The starting design was a helical minibinder of 83 residues, and it had no reliably predicted position on its target, a fibronectin-binding protein from Rhodobacterales.

Target sequence: MTHPFPTRREVLGSLLAAAVFAGAAAAQSISGSYRAEGRNPDGSTYSGTVQINDNGGVVEMNWQVGAQAYAGTGTRNGDVVWVDWGDTYPVVYVRMPSGELHGTWSNGRALERLIP

Starting binder sequence: QEDLEEFIELASEALEEYNEDAAEQIKEFAYFLKEGGASPSNIATAMYELFVNYLKPDKDDEDVKEILEYFKELLEKFLKENQ

The two are predicted to dock like this:
């Protein structure tokens, strides 16, 4: 898979994270409105909302956390979502059987749940 | 199940020699995903992507190259056995 995430292409050669699919479920969109509940790198918590547009695995996300708004673009391959929001580290989510997205930003130092 | 926990621990141990904090943080995320019910394949793939992204700034370091190759081999083996 080749995305605008430059680090992926150079390392992932023949191994494609995007190529791992759970059969027919891989085509399912994650578009919708989500409540966000997270923990910052310093351990403090936050809550907010996220709007997700998923067009065949091309993802746009818009967060609202308090007075702050953030935007990102990325990809979904099956149940794994990779989003560039302007930081050094992406946001990475995995879709749960419940429909929640559980993710991390700041390279594992922060956690976030997205609840449909 | 048991293969997933072994993968998480082995992958984390490899990174721990290089950076204990990053290894611990990514391991915690993997278990967070596991508690949420994510498939083993998705967890392993997400861990690999995070490790790759973490290690890329130091890609010319020989130790980093060895860690990346080991991790890639672990992931490929895990995905084959858990298809």
């Amino acid at each position: 898979m080749t995305h605008p995430f430059p680090t992926r292409r150079e390392v992932l050669g023949s191994l494609l994270a995007a190529a791992v699919f759970a059969g027919a479920a891989a085509a399912q969109s994650i578009s919708g409105s989500y409540r966000a509940e997270g923990r910052n790198p310093d351990g403090s918590t936050y809550s907010g909302t996220v709007q997700i547009n998923d067009n065949g695995g091309v993802v746009e996300m818009n967060w609202q956390v308090g007075a702050q708004a953030y935007a990102g673009t990325g990809t979904r391959n099956g149940d794994v979502v990779w989003v560039d929001w302007g930081d050094t580290y992406p946001v990475v989510y995995v879709r749960m059987p419940s429909g929640e997205l559980h993710g991390t930003w700041s390279n594992g130092r922060a956690l976030e749940r997205l609840i449909p | 199940q048991e293969d997933l926990e072994e993968f998480i621990e082995l992958a984390s141990e490899a990174l721990e020699e290089y950076n204990e904090d990053a290894a611990e943080q990514i391991k915690e995320f993997a278990y967070f995903l596991k508690e949420g019910g994510a498939s083993p394949s998705n967890i392993a793939t997400a861990m690999y992507e995070l490790f790759v992204n973490y290690l890329k700034p130091d890609k010319d370091d020989e130790d980093v190259k060895e860690i990346l190759e080991y991790f890639k081999e672990l992931l490929e083996k895990f995905l084959k056995e858990n298809q």

All structures and effects on binding described here came from structure prediction, not from laboratory tests.

Design 1 made two replacements in the binder, p.Gly37Tyr in a loop and p.Lys56Asn in helix 3, where neither old residue had a defined contact. The starting design was predicted to remain the better binder. The variant had no dependable pose either, so contacts could not explain the difference.

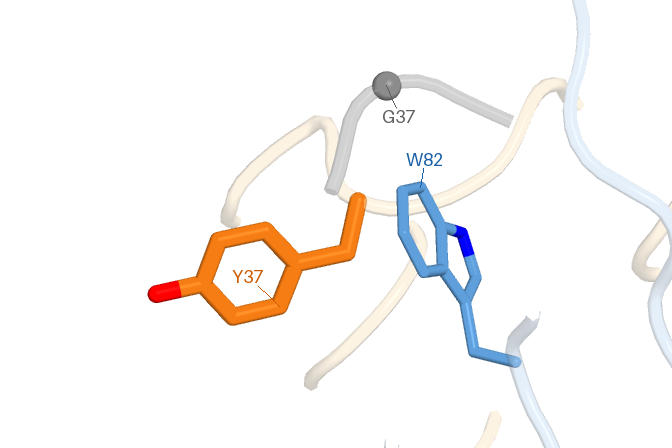
Position of p.Gly37Tyr near target Trp82, with the old binder overlaid on the new pose (old side chain gray, new orange, target residues blue). Here and below, any dashes link polar atoms that lie close in one sampled model; the text follows the consensus of the predictions, so the two can differ.

Design 2 combined p.Leu33Gln in helix 2 with p.Glu49Trp in helix 3, again at positions without known partners. Predicted affinity was reduced. Trading a hydrophobic side chain for a polar one, and an acid for a large ring, left the placement uncertain.

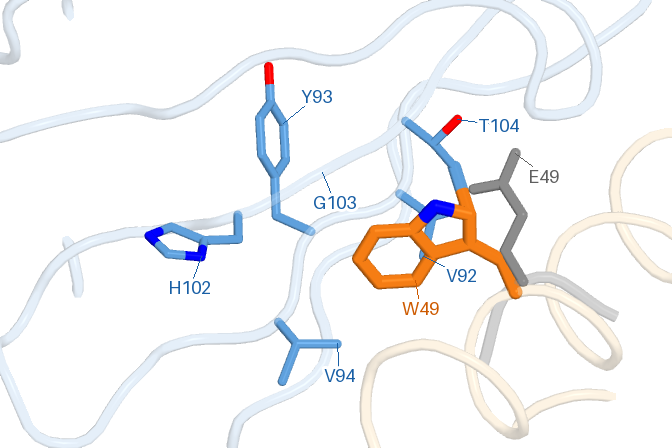
Overlay showing p.Glu49Trp with target Val92, Val94, His102 and Thr104.

Design 3 introduced p.Ile26Thr and p.Phe29Arg at helix 2 positions with no established contacts. Swapping these in gave a weaker predicted binder. No clear pose emerged, and losing hydrophobic side chains may have cost the helix some packing.

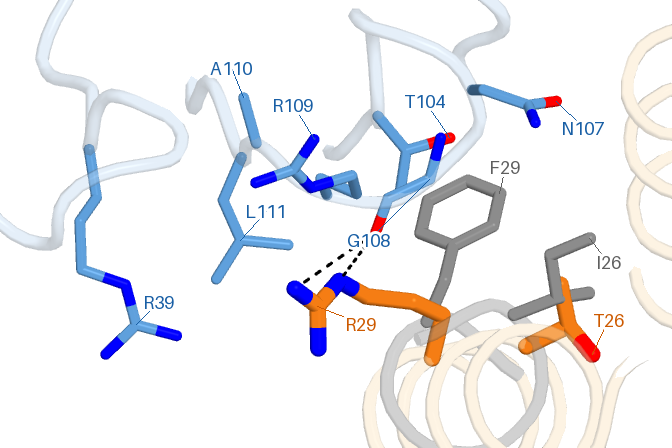
View of p.Phe29Arg and p.Ile26Thr with target Arg39, Thr104, Arg109 and Leu111.

Design 4 carried p.Ile26His in helix 2 and p.Asn42Trp, p.Glu49Tyr and p.Leu50His in helix 3, none with a known partner beforehand. The starting design was again expected to bind better. The added rings found no convincing site.

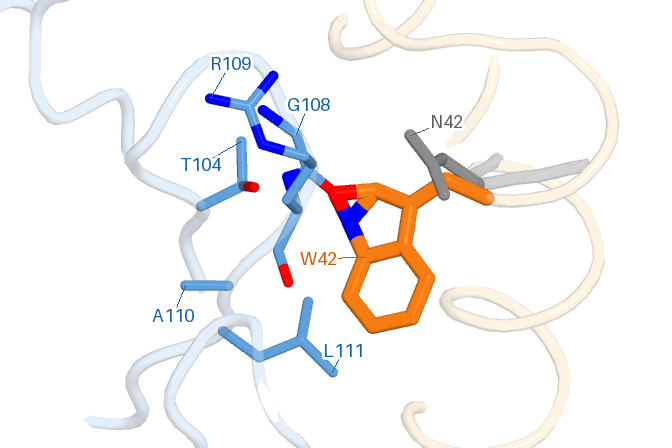
Overlay showing p.Asn42Trp with target Thr104, Arg109 and Leu111.

Design 5 paired p.Gly37Tyr with p.Asn42Val, both at positions whose contacts were undefined. Computed affinity fell. The pose remained unresolved and offered no explanation.

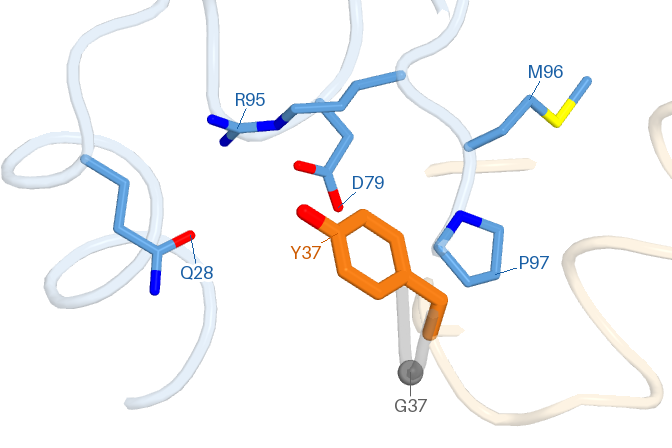
Overlay showing p.Gly37Tyr with target Asp79, Arg95, Met96 and Pro97.

Design 6 made p.Ala46Gly and p.Asn53Gly in helix 3, where the old residues had no assignable contacts. The swap gave a far stronger predicted binder, which became the best design so far. A pose was now defined, with Gly46 grazing target strand residues Val80, Val92 and Val94, and Gly53 grazing target loop residues Tyr89, Pro90 and Asn107. Two helical turns apart, the glycines shared a face. Removing their side chains probably let the helix lie close to the target, though neither was tested alone.

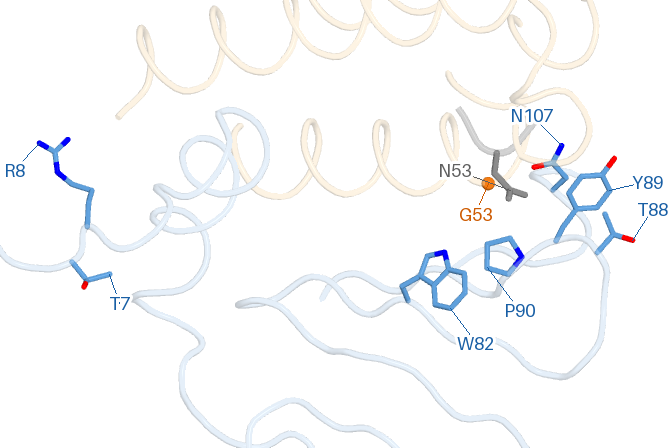
View of p.Asn53Gly with target Trp82, Tyr89, Pro90 and Asn107.

Design 7 brought p.Gln25Glu, p.Glu28Phe, p.Phe29Leu and p.Tyr48Glu. In helix 2, Gln25 had rested against target Gly108 and Arg109, Glu28 had brushed Gly108, and Phe29 had covered target Val92, Gly103 and Thr104. Tyr48 had no consistent partner. The best design so far was predicted to bind far better than this variant, which lost its defined pose. Leucine may have covered the strands less well than a flat ring, but the other replacements could also have been responsible.

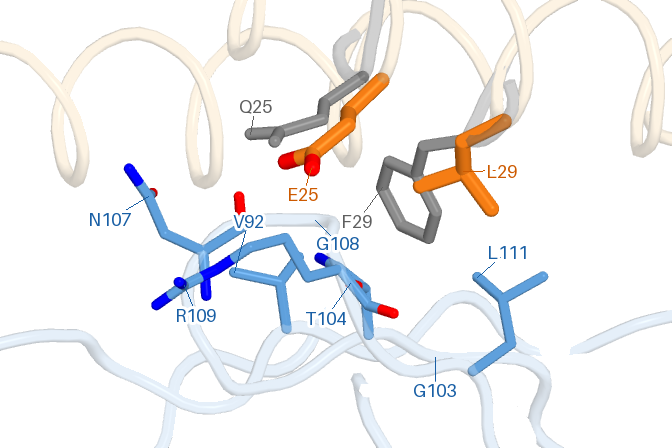
The variant overlaid on the earlier pose, showing p.Phe29Leu and p.Gln25Glu with target Val92, Thr104, Gly108 and Arg109.

Design 8 comprised p.Phe32Glu, p.Tyr54Arg, p.Pro57Glu and p.Glu76Arg. Phe32 in helix 2 had lain against target His102, Leu111, Glu112 and Arg113. Tyr54 had met target Asn107, loop residue Pro57 had met target Tyr89, and Glu76 in helix 4 had no regular contact. Predicted affinity dropped sharply. The binder shifted, with Glu32 only brushing His102, Arg54 meeting Tyr89 and Asn107, and Glu57 moving to target Thr88. A small acid was probably a poor substitute for the ring beside Leu111 and Glu112.

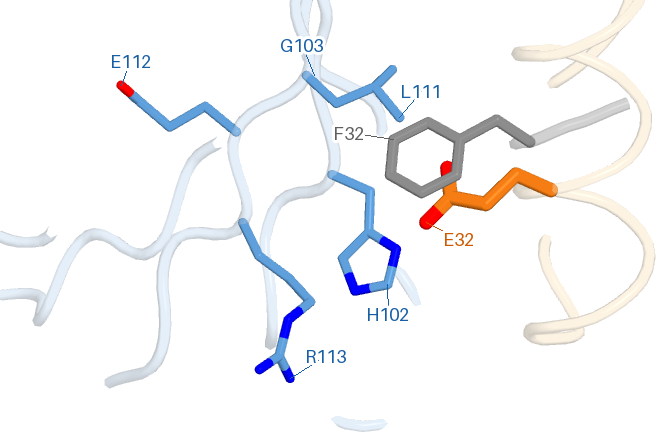
View of p.Phe32Glu with target His102, Leu111, Glu112 and Arg113.

Design 9 tried p.Asp21Glu in helix 2 and p.Thr45Lys in helix 3. Asp21 had no lasting contact, while Thr45 had leaned on target Val80. The swap gave a stronger predicted binder, and both replacements were carried forward. In a shifted pose, Lys45 still met Val80 and Glu21 just reached target Arg109. The longer acid may have helped by bringing opposite charges closer.

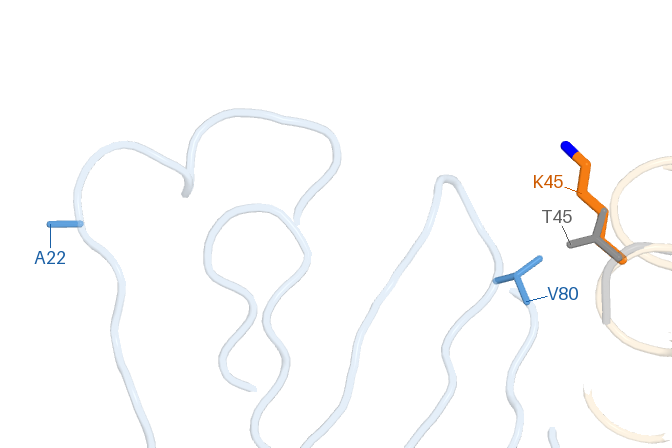
View of p.Thr45Lys with target Ala22 and Val80.

Design 10 combined p.Phe32Trp and p.Glu49Arg. Phe32 had occupied its patch and hydrogen-bonded to target His102 through the backbone, and Glu49 had lain against target Trp82 and Val92. The best design so far remained the better predicted binder. Trp32 added contact with target Gly103 but lost Glu112 and the hydrogen bond, while Arg49 extended to target Val80. Binder Glu28 also left target Leu111. The larger side chains may have disturbed a close fit.

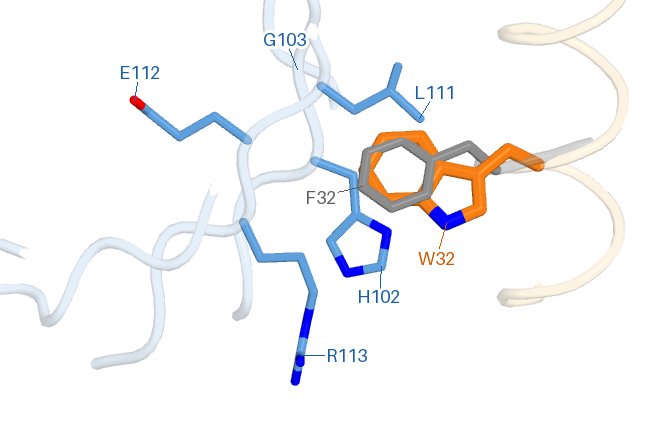
View of p.Phe32Trp with target His102, Gly103, Leu111 and Arg113.

Design 11 changed the same residues, with the same prior contacts, through p.Phe32Leu and p.Glu49Asp. Modelled affinity was greatly reduced. No reliable pose remained. The shorter side chains plausibly failed to span the target's His102 to Arg113 patch or to reach its Val92.

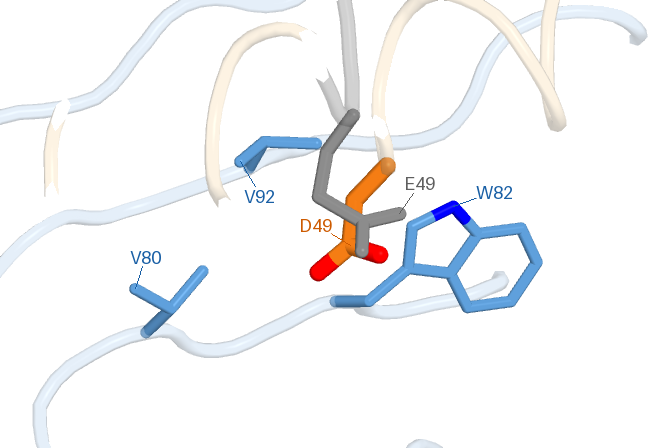
View of p.Glu49Asp with target Val80, Trp82 and Val92.

Design 12 made p.Asn42Ser and p.Tyr54Met in helix 3. Asn42 had hydrogen-bonded to target Asp79 and touched target Val94, while Tyr54 had rested on target Asn107. Swapping these in strengthened predicted binding, giving a new best design so far. Ser42 only skimmed Asp79, Val80 and Val94, and Met54 kept the Asn107 contact. The hydrogen bond was apparently dispensable. Slimmer side chains may have eased the fit, although the contacts did not explain the gain.

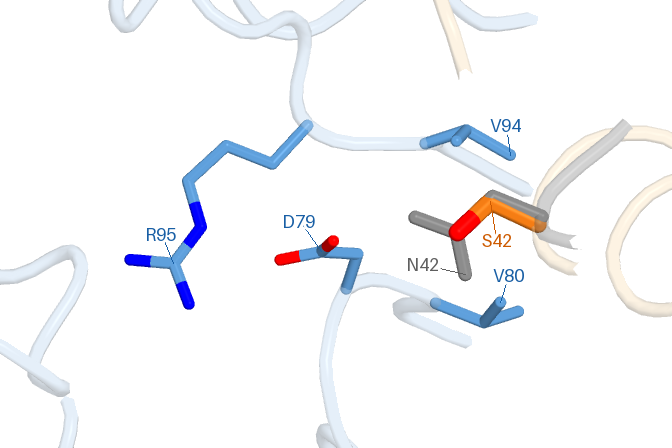
View of p.Asn42Ser with target Asp79, Val80 and Val94.

Design 13 introduced p.Gln25Asn, p.Ser39Pro, p.Lys56Ala and p.Glu69Lys. Only Gln25 had steadily touched the target, at Gly108 and Arg109. The best design so far was predicted to be outperformed, and all four replacements were kept. Asn25 stayed against Gly108 and hydrogen-bonded to the backbone of target Asn107, while the other three made no regular contact. The shorter amide seemed well matched to this loop, though its contribution was not isolated.

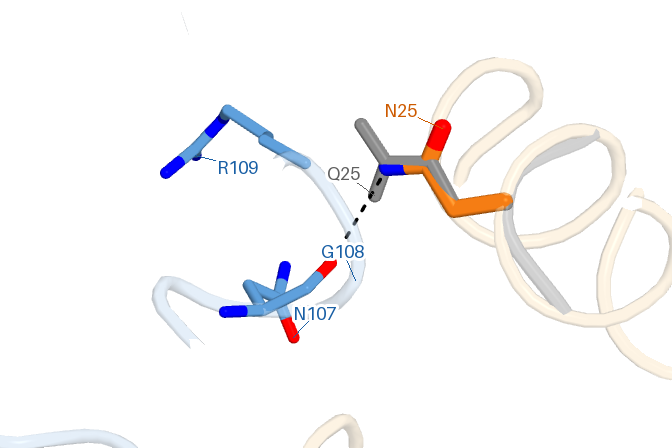
Overlay showing p.Gln25Asn with target Asn107, Gly108 and Arg109.

Design 14 altered helix 2 with p.Glu21Tyr, p.Asn25Tyr, p.Phe29Ile and p.Phe32Leu. Glu21 had by now formed a salt bridge with target Arg109, Asn25 had bonded to the target's Asn107 backbone, and both phenylalanines had covered target strands. Predicted affinity fell steeply. The binder could no longer be placed with confidence, probably because charge pairing, a hydrogen bond and aromatic packing were removed together.

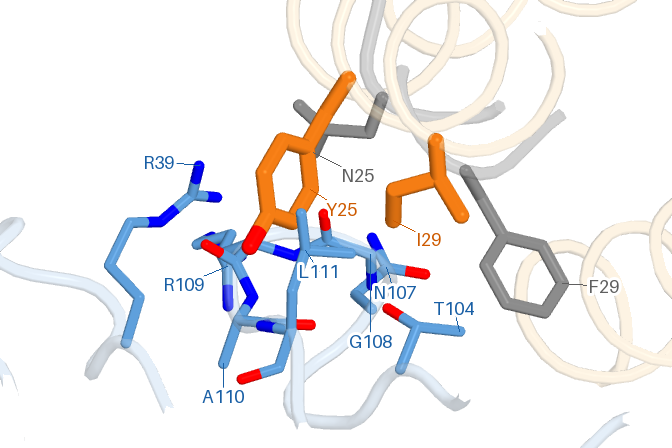
The variant overlaid on the earlier pose, showing p.Asn25Tyr and p.Phe29Ile with target Thr104, Asn107, Arg109 and Leu111.

Design 15 paired p.Phe32Met with p.Met54Glu. Phe32 had spanned target His102, Leu111, Glu112 and Arg113, and Met54 had touched target Asn107. The swap left a much weaker predicted binder. Met32 retained only Leu111, while Glu54 hydrogen-bonded to target Tyr89 and Asn107. The pose moved, separating binder Glu21 from target Arg109 and breaking both the Asn25 hydrogen bond and a salt bridge from binder Glu28 to target Arg39. The new bonds apparently could not offset these losses.

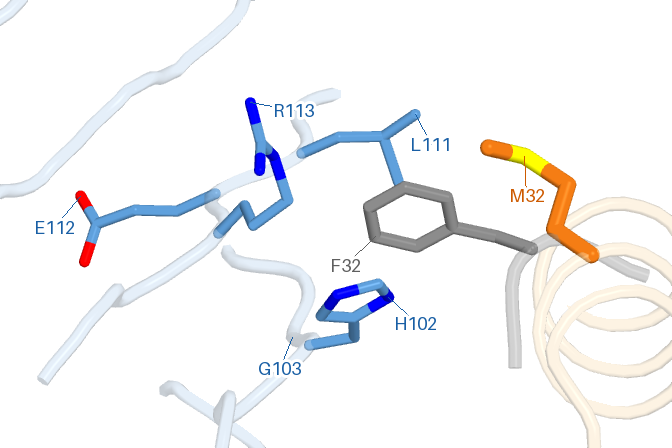
View of p.Phe32Met with target His102, Leu111, Glu112 and Arg113.

Design 16 carried p.Gly36Asn and p.Lys45Ile. Gly36 in helix 2 had lightly touched target Met96, Pro97 and His102, and Lys45 had grazed target Val80. The best design so far was expected to be much the better binder. Asn36 lost His102, while Ile45 settled against target Phe21 and Val80. The binder moved, losing the Asn25 hydrogen bond and the Glu28 salt bridge. Either a side chain in place of glycine or the branched isoleucine may have pushed it out of register.

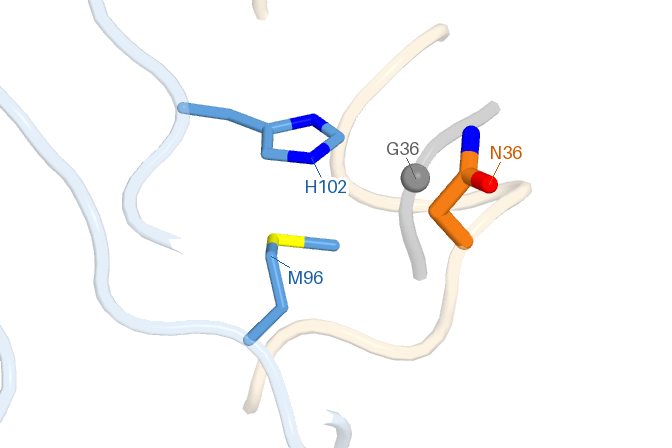
View of p.Gly36Asn with target Met96 and His102.

Design 17 made p.Glu20Pro in helix 2 and p.Pro39Thr in a loop, where neither old residue had steadily met the target. Predicted affinity was essentially unchanged, and the replacements were not kept. The new residues also made no lasting contact, which probably explained the tolerance.

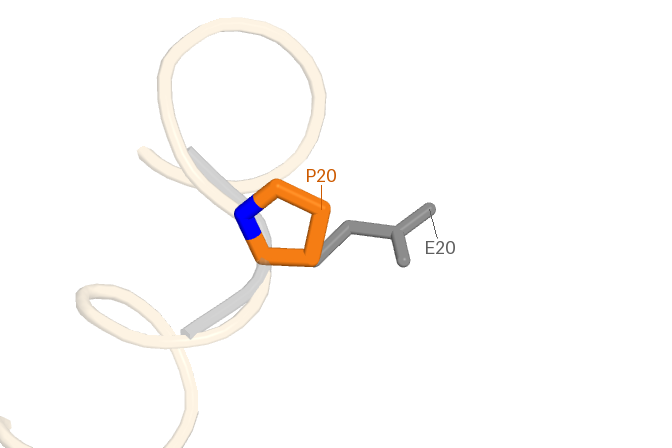
View of p.Glu20Pro, with no target residue near enough to draw.

Design 18 combined p.Glu28Gln and p.Phe32Ser. Glu28 had paired with target Arg39 and touched target Leu111, while Phe32 had filled its usual patch. Swapping these in weakened predicted binding. Neither new residue held a contact, and the Asn25 hydrogen bond disappeared. The neutral amide could not form a salt bridge, and serine was probably too small to replace the ring.

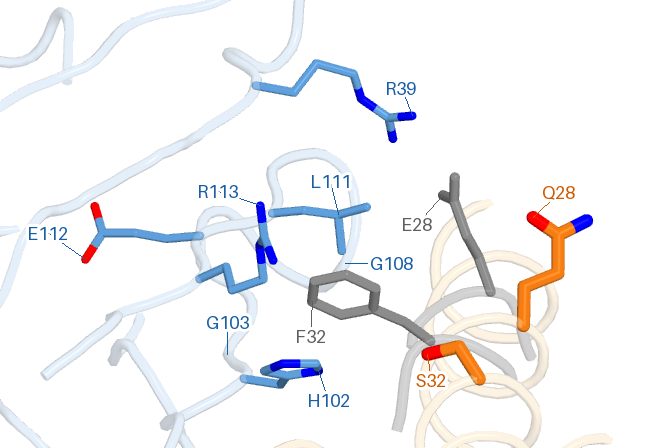
View of p.Phe32Ser and p.Glu28Gln with target Arg39, His102, Leu111 and Arg113.

Design 19 tried p.Phe29Ile and p.Met54Ile. Phe29 had covered target Val92, Gly103 and Thr104, and Met54 had met target Asn107. The best design so far was predicted to bind far better. In a shifted pose, Ile29 touched Gly103 and target Leu111, while Ile54 met Thr104, Asn107 and target Gly108. Binder Asn25 switched its hydrogen bond to target Arg39, and binder Asn19 took over the Asn107 backbone. The branched side chains seemed to fit only by displacing the helices.

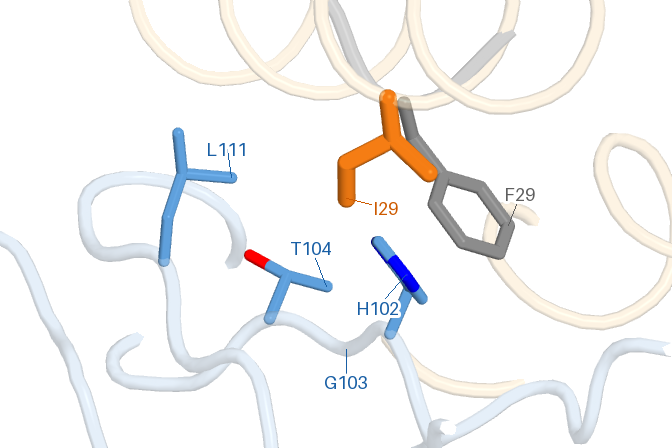
Overlay showing p.Phe29Ile with target His102, Gly103, Thr104 and Leu111.

Design 13 was the best overall, with a confidently modelled interface and far stronger predicted binding than the start. It accumulated p.Asp21Glu, p.Gln25Asn, p.Ser39Pro, p.Asn42Ser, p.Thr45Lys, p.Ala46Gly, p.Asn53Gly, p.Tyr54Met, p.Lys56Ala and p.Glu69Lys.

Final binder sequence: QEDLEEFIELASEALEEYNEEAAENIKEFAYFLKEGGAPPSSIAKGMYELFVGMLAPDKDDEDVKEILKYFKELLEKFLKENQ

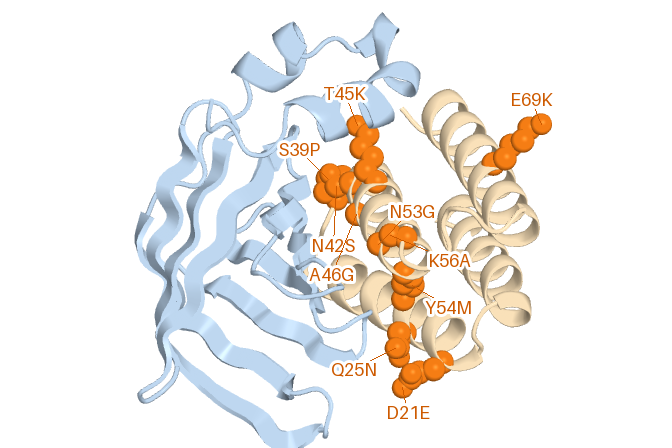
The whole final complex, with the target pale blue, the binder pale orange and side chains that differ from the start as orange spheres.

The predictions favored a binder that laid helices 2 and 3 closely against the target's strands and neighboring loops. On helix 2, they favored phenylalanine at 29 over target Val92, Gly103 and Thr104, and at 32 against target His102, Leu111, Glu112 and Arg113. Beside these, Leu33 met target Val94 and His102. The preferred polar partners were glutamates at 21 and 28 for target Arg109 and Arg39, and asparagine at 25 for the target's Asn107 backbone.

On helix 3, the predictions favored glycine at 46 and 53, together with a small serine at 42 and a flexible methionine at 54 against target Asn107. Binder Tyr48 met target Leu12 and Leu15, Glu49 met target Val92, and Leu50 met target Thr104 and Gly108. In the binder's loops, Ala38 and Pro57 met target Met96 and Tyr89.

The predictions disfavored every design that replaced Phe29, Phe32, Glu28 or Glu49, and the one that added a side chain at Gly36. New contacts that came at the expense of helix 2's polar anchors also fared poorly. Because replacements were always made in groups, these preferences applied more firmly to combinations than to single residues.